Mutating a helical minibinder against an archaeal ArsR-type protein

Target, an archaeal HTH arsR-type domain-containing protein: MSREESLIEVLERALPLPPKIIVGYNRLERDFTSGDLAKLCDISRSSAKFYVNKMVDLRLVTKVPHKRMYQKYANANRFGDWMKDLMKLALEPLESGSLKLPEEPEEE

Starting binder, 82 residues: MKEEIKKLIKKLRKIYEKAEKVAEKLNEAVEEAEEGDEEEIKKILRLALKLQKLYLEFAKYAAKAYKLAKELKKLEEEAAAQ

The binder's two helices lie across a mostly helical site. Target Ile8, Leu11, Pro19, Val23, Met83, Met87, Leu91 and Leu94 offer hydrophobic surface, and target Glu12, Arg78, Lys84 and Glu95 offer charge. Structures and outcomes alike are predicted, and no binding has been measured. Each candidate is compared with the parent, the best design so far. Residues are the binder's unless assigned to the target.

1. Introduced together, Glu24 to Asn, Val30 to Lys, Glu31 to Gln and Ala59 to Leu give a predicted affinity that is severely compromised. The model cannot place this binder reliably. In the parent, Val30 rests on target Val23 and Asn26, and Glu31 pairs with target Arg78. Adding positive charge while removing two acids may suit this basic region poorly.

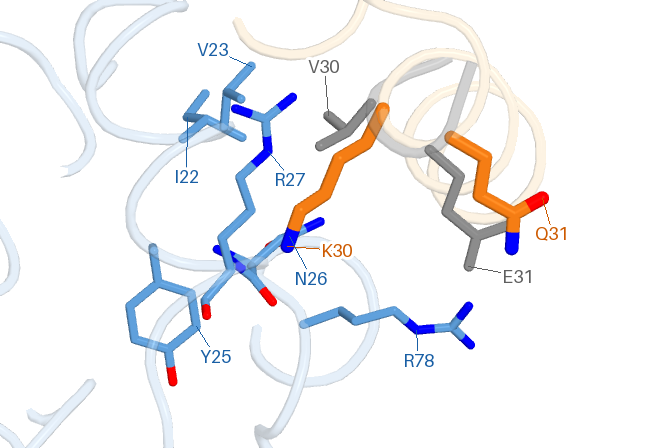
Val30 to Lys and Glu31 to Gln, overlaid on the parent's pose near target Val23, Asn26 and Arg78, with old side chains gray, new ones orange and target residues blue. These views use one predicted model apiece and draw its polar contacts as dashes; a bond that most other predictions lack is treated as absent in the text.

2. Binding-wise, the Leu12 to Trp, Tyr66 to Val and Lys70 to Gln variant is predicted to be badly impaired. Again no dependable pose emerges. The parent's Tyr66 touches target Glu4, Ile8, Pro93 and Leu94 and hydrogen-bonds to the backbone of target Ala90, a span valine probably cannot cover. Trp12 may also crowd target Leu91.

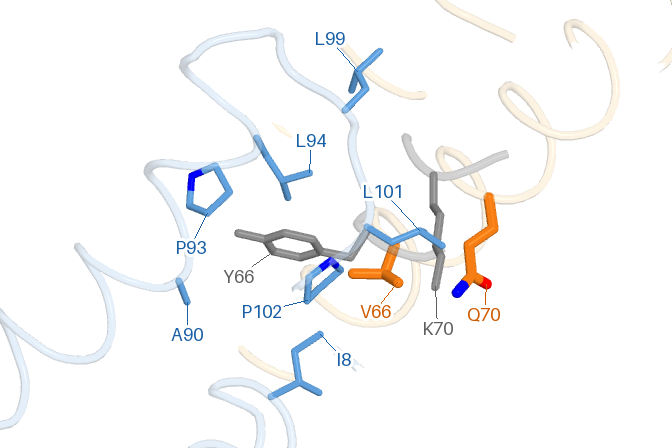
Tyr66 to Val and Lys70 to Gln, with target Ile8, Ala90, Pro93, Leu94 and Leu99.

3. What Arg13 to Trp, Asn27 to Leu, Glu31 to Phe and Ala63 to Gln do to predicted binding is reduce it sharply. The pose is uncertain. Hydrophobic side chains cannot reproduce the parent's salt bridges from Arg13 and Glu31 to target Glu95 and Arg78, or Asn27's hydrogen bonds to target Gly80 and Asp81, which may explain the loss.

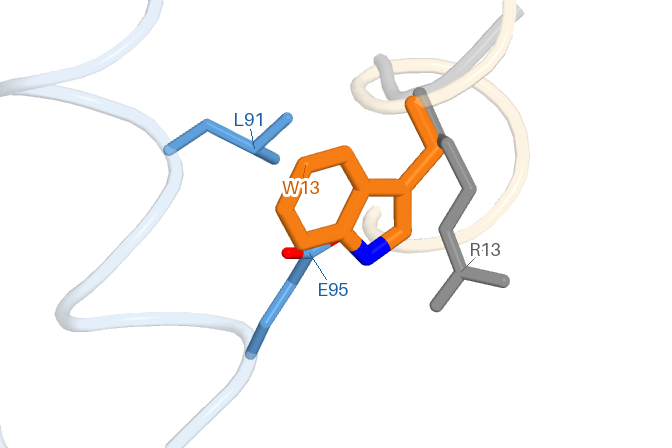
Arg13 to Trp, overlaid on the parent's pose beside target Leu91 and Glu95.

4. Asn27 to Asp, Ile41 to Trp, Ala69 to Met and Lys73 to Gln yield a binder expected to grip the target more firmly. Asp27, in the first helix, adds a salt bridge to target Arg78 and hydrogen-bonds to target Asn26 and the backbone of Gly80 and Asp81, despite the latter's like charge. In the second helix, Trp41 covers target Pro19, Lys20 and Val23, where isoleucine had no steady contact, and Met69 reaches target Leu99. Any of these could contribute. All four mutations enter the parent.

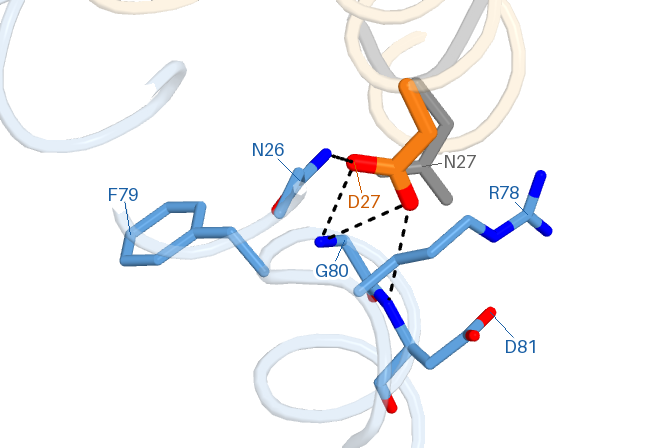
Asn27 to Asp, with target Asn26, Arg78, Gly80 and Asp81.

5. Arg13 to Tyr with Ala63 to Asp gives a modelled affinity that is compromised. Tyr13 still touches target Leu91, but trades the salt bridge to target Glu95 for a hydrogen bond. Asp63 puts an acid where alanine grazed target Glu12. Both changes plausibly weaken the charge match.

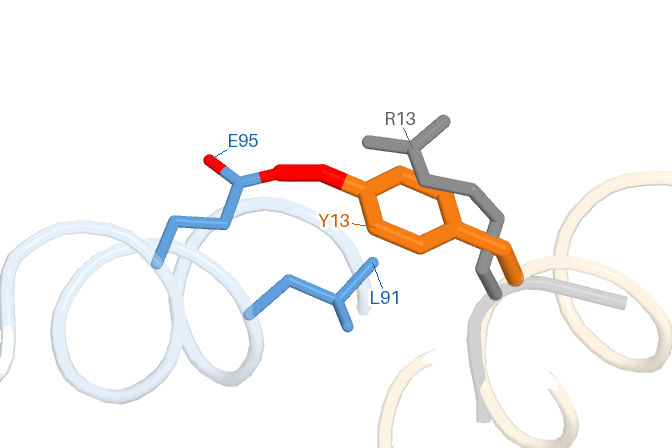
Arg13 to Tyr, with target Leu91 and Glu95.

6. Binding-wise, the Glu20 to Gly, Leu26 to Arg, Tyr55 to Phe and Ala63 to Gly variant is computed to be greatly impaired. Gly20 nearly loses target Lys84, Arg26 gives up packing on target Phe79, and Phe55 lacks tyrosine's hydrogen bonds to the backbone of target Val10 and Leu11. Two glycines may also loosen the helices. No single cause is isolated.

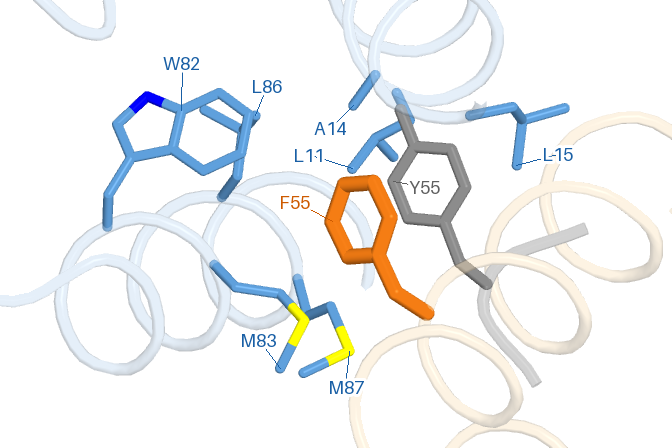
Tyr55 to Phe, with target Leu11, Ala14, Trp82 and Met83.

7. What Glu24 to Thr and Phe58 to Arg do to expected binding is cut it steeply. Phe58 lies against target Leu11, Met87 and Ala90, whereas arginine only brushes Leu11, suggesting this greasy patch disfavors charge. Thr24 replaces salt bridges to target Arg78 and Lys84 with a hydrogen bond to Lys84.

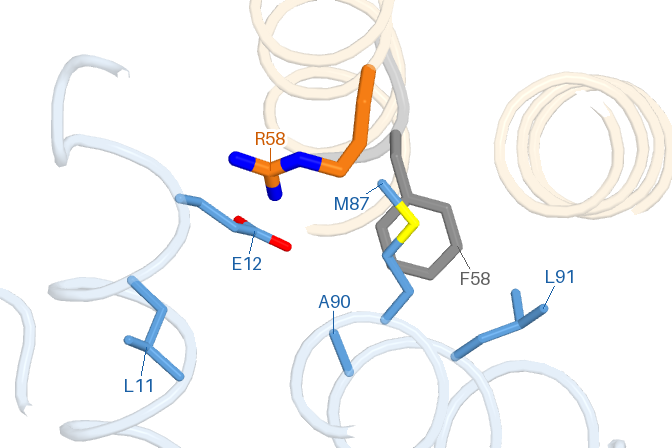
Phe58 to Arg, with target Leu11, Met87 and Ala90.

8. Tyr55 to Pro and Phe58 to Tyr yield a binder predicted to grip less firmly. Pro55 retains only target Met83 and may distort the second helix. Tyr58 hydrogen-bonds to the backbone of target Met87 but leaves target Leu11 and Ala90, so its hydroxyl may come at the expense of packing.

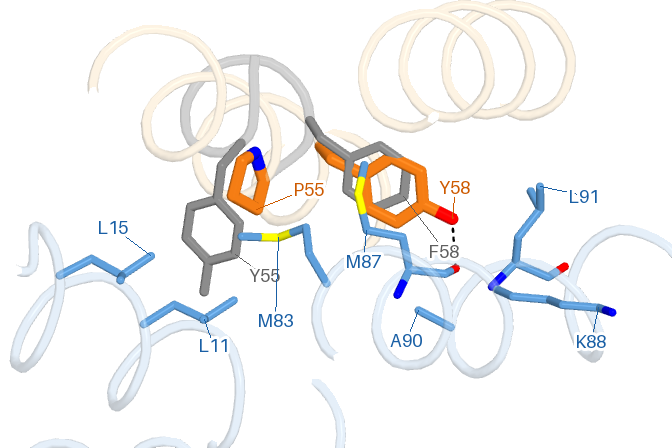
Tyr55 to Pro and Phe58 to Tyr, with target Leu11, Met83, Met87 and Ala90.

9. Introduced into the binder, Trp41 to Pro and Ala62 to Asp lower the predicted affinity. The pose shifts, and position 41 lets go of target Pro19, Lys20 and Val23. Asp62 sits at the fringe of target Ala90 and Leu94, which offer its charge no partner.

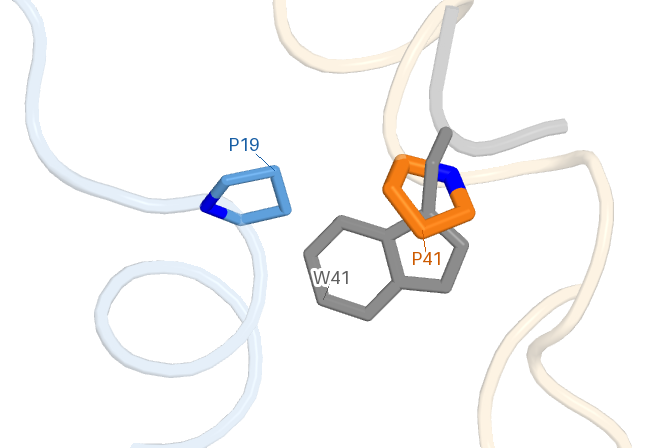
Trp41 to Pro near target Pro19, with the parent overlaid on the new pose.

10. Binding-wise, the Glu24 to Asp, Gln52 to His and Tyr55 to Ala variant is modelled as improved. Asp24 keeps the bridge to target Lys84, losing both the one to target Arg78 and its closeness to the like-charged target Asp81. His52 settles on target Leu15, which glutamine only skimmed. Ala55 gives up tyrosine's hydrogen bonds and most of its packing, keeping target Met83. The contacts do not fully explain the gain, but Tyr55 is dispensable in this combination. All three mutations carry forward.

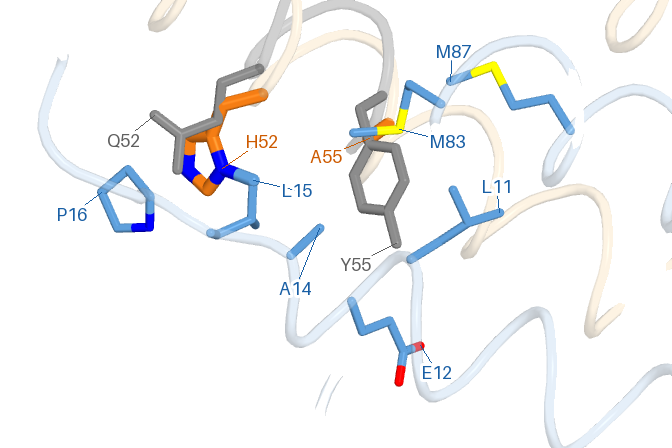
Tyr55 to Ala and Gln52 to His, with target Leu11, Leu15, Pro16 and Met83.

11. What Ala33 to Val and Ala63 to Lys do to predicted binding is improve it. Val33, in the loop, keeps its backbone hydrogen bond to target Arg27 and adds packing on target Val23. Lys63 extends along target Ile8 and pairs with target Glu12, the reverse of the charge tried in candidate 5. Either could help, and both join the parent.

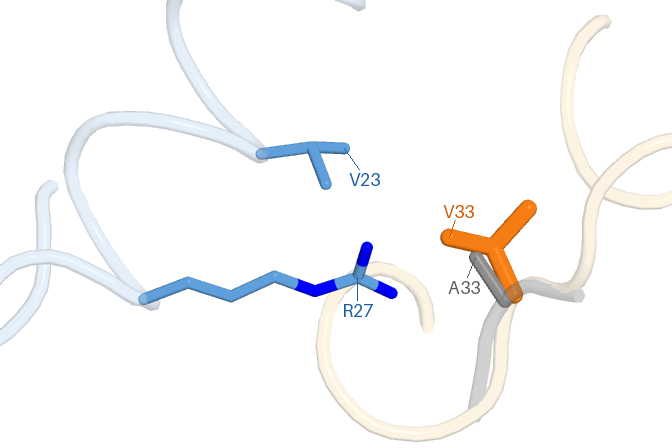
Ala33 to Val, with target Val23 and Arg27.

12. Ile9 to Thr, Lys18 to Glu and Lys70 to Arg yield a binder expected to grip about as firmly. Thr9 still meets target Leu94 and Glu95, Arg70 preserves lysine's salt bridge to target Glu5, and position 18 stays clear of the target. The parent is kept.

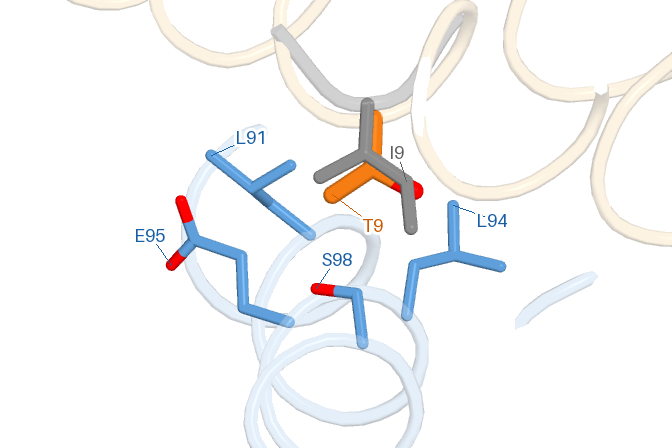
Ile9 to Thr, with target Leu94 and Glu95.

13. Val30 to Leu with Leu45 to Tyr gives a computed affinity that is compromised. Leu30 keeps target Val23 but exchanges target Asn26 for Ile22, while Tyr45 largely loses leucine's packing on target Pro19. The larger side chains may fit this end of the site less well.

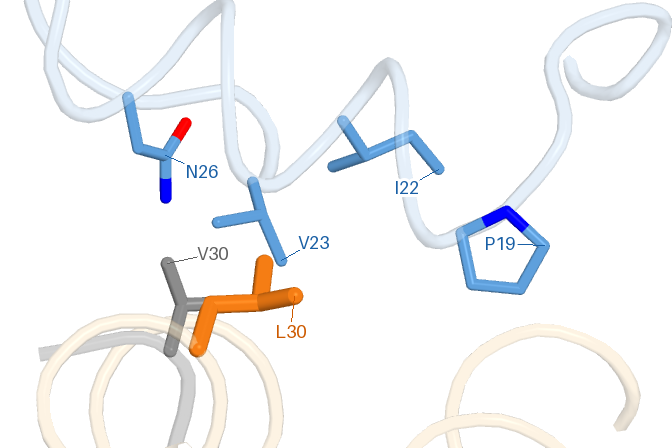
Val30 to Leu, with target Ile22, Val23 and Asn26.

14. Binding-wise, the Lys18 to Glu, Glu31 to Asp and Ala62 to Gly variant is predicted to be essentially unchanged. Asp31 bridges to target Arg78, which Glu31 no longer reaches in this parent, while Gly62 loses most contact with target Ile8. These effects may cancel, and Glu18 again makes no steady contact. The parent stands.

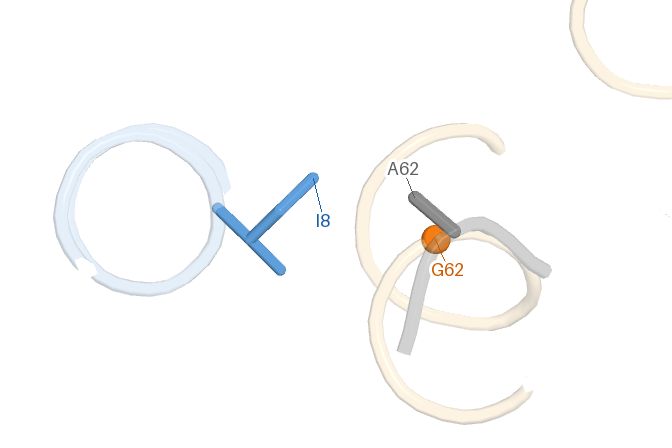
Ala62 to Gly, with target Ile8.

15. What Glu20 to Trp, Ala23 to Ser and Val30 to Phe do to modelled binding is reduce it greatly. Trp20 stays on target Lys84, Ser23 loses target Gly80, and Phe30 additionally reaches target Arg27. Meanwhile Asp27 loses hydrogen bonds to target Asn26 and Gly80, and Leu26 leaves target Phe79. Added bulk may be prying the first helix from its seat.

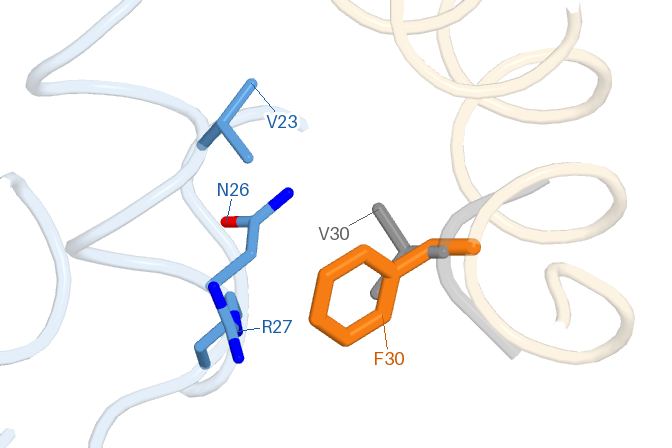
Val30 to Phe near target Val23, Asn26 and Arg27, with the parent overlaid on the new pose.

16. Glu20 to Ala and Ala59 to Leu yield a binder predicted to grip less firmly. Ala20 still touches target Lys84 but offers no opposite charge. Leu59 presses on target Ile8 and Glu12, which alanine only grazed, while Leu56, Ala62 and Tyr66 each lose a contact. Leucine may be propping the second helix away.

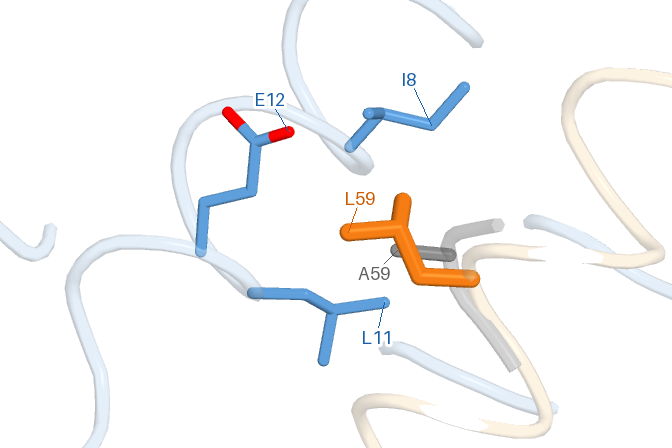
Ala59 to Leu, with target Ile8, Leu11 and Glu12.

Candidate 11 is the best design overall, with a confidently modelled interface and predicted binding far better than the start. It carries Asp24, Asp27, Val33, Trp41, His52, Ala55, Lys63, Met69 and Gln73.

Final binder: MKEEIKKLIKKLRKIYEKAEKVADKLDEAVEEVEEGDEEEWKKILRLALKLHKLALEFAKYAKKAYKLMKELQKLEEEAAAQ

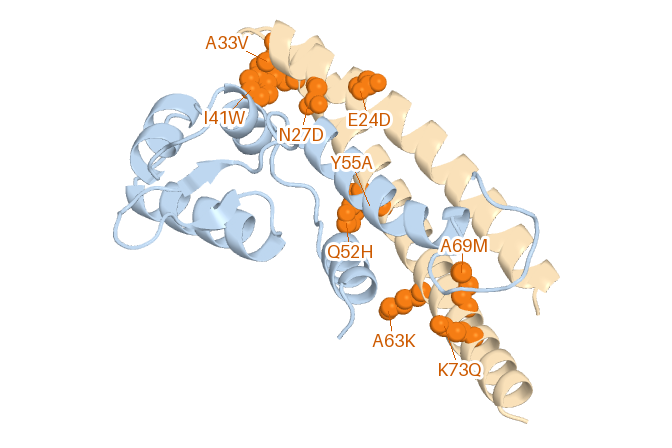
The final complex, with the target pale blue, the binder pale orange and side chains that differ from the start as orange spheres.

Because mutations always come in groups, advice on single positions is inferred. The predictions favor aromatic cover of the hydrophobic surface: Phe58 on target Leu11 and Met87, Tyr66 between target Ile8 and Leu94, and Trp41 over target Pro19 and Val23. Tyr16, never varied, covers target Met87 and Leu91, while Val33, His52 and Met69 extend the packing.

Around that surface they favor matched charges: acids at 24 and 27 for target Lys84 and Arg78, and bases at 13, 63 and 70 for target Glu95, Glu12 and Glu5. Compact side chains suit 23, 30, 55 and 59, and positions 9 and 18 appear tolerant. The predictions disfavor charge at 58 or 62, an acid at 63, extra bulk at 30 or 59, proline at 41 or 55, and hydrophobic replacements for the polar contacts at 13 and 27.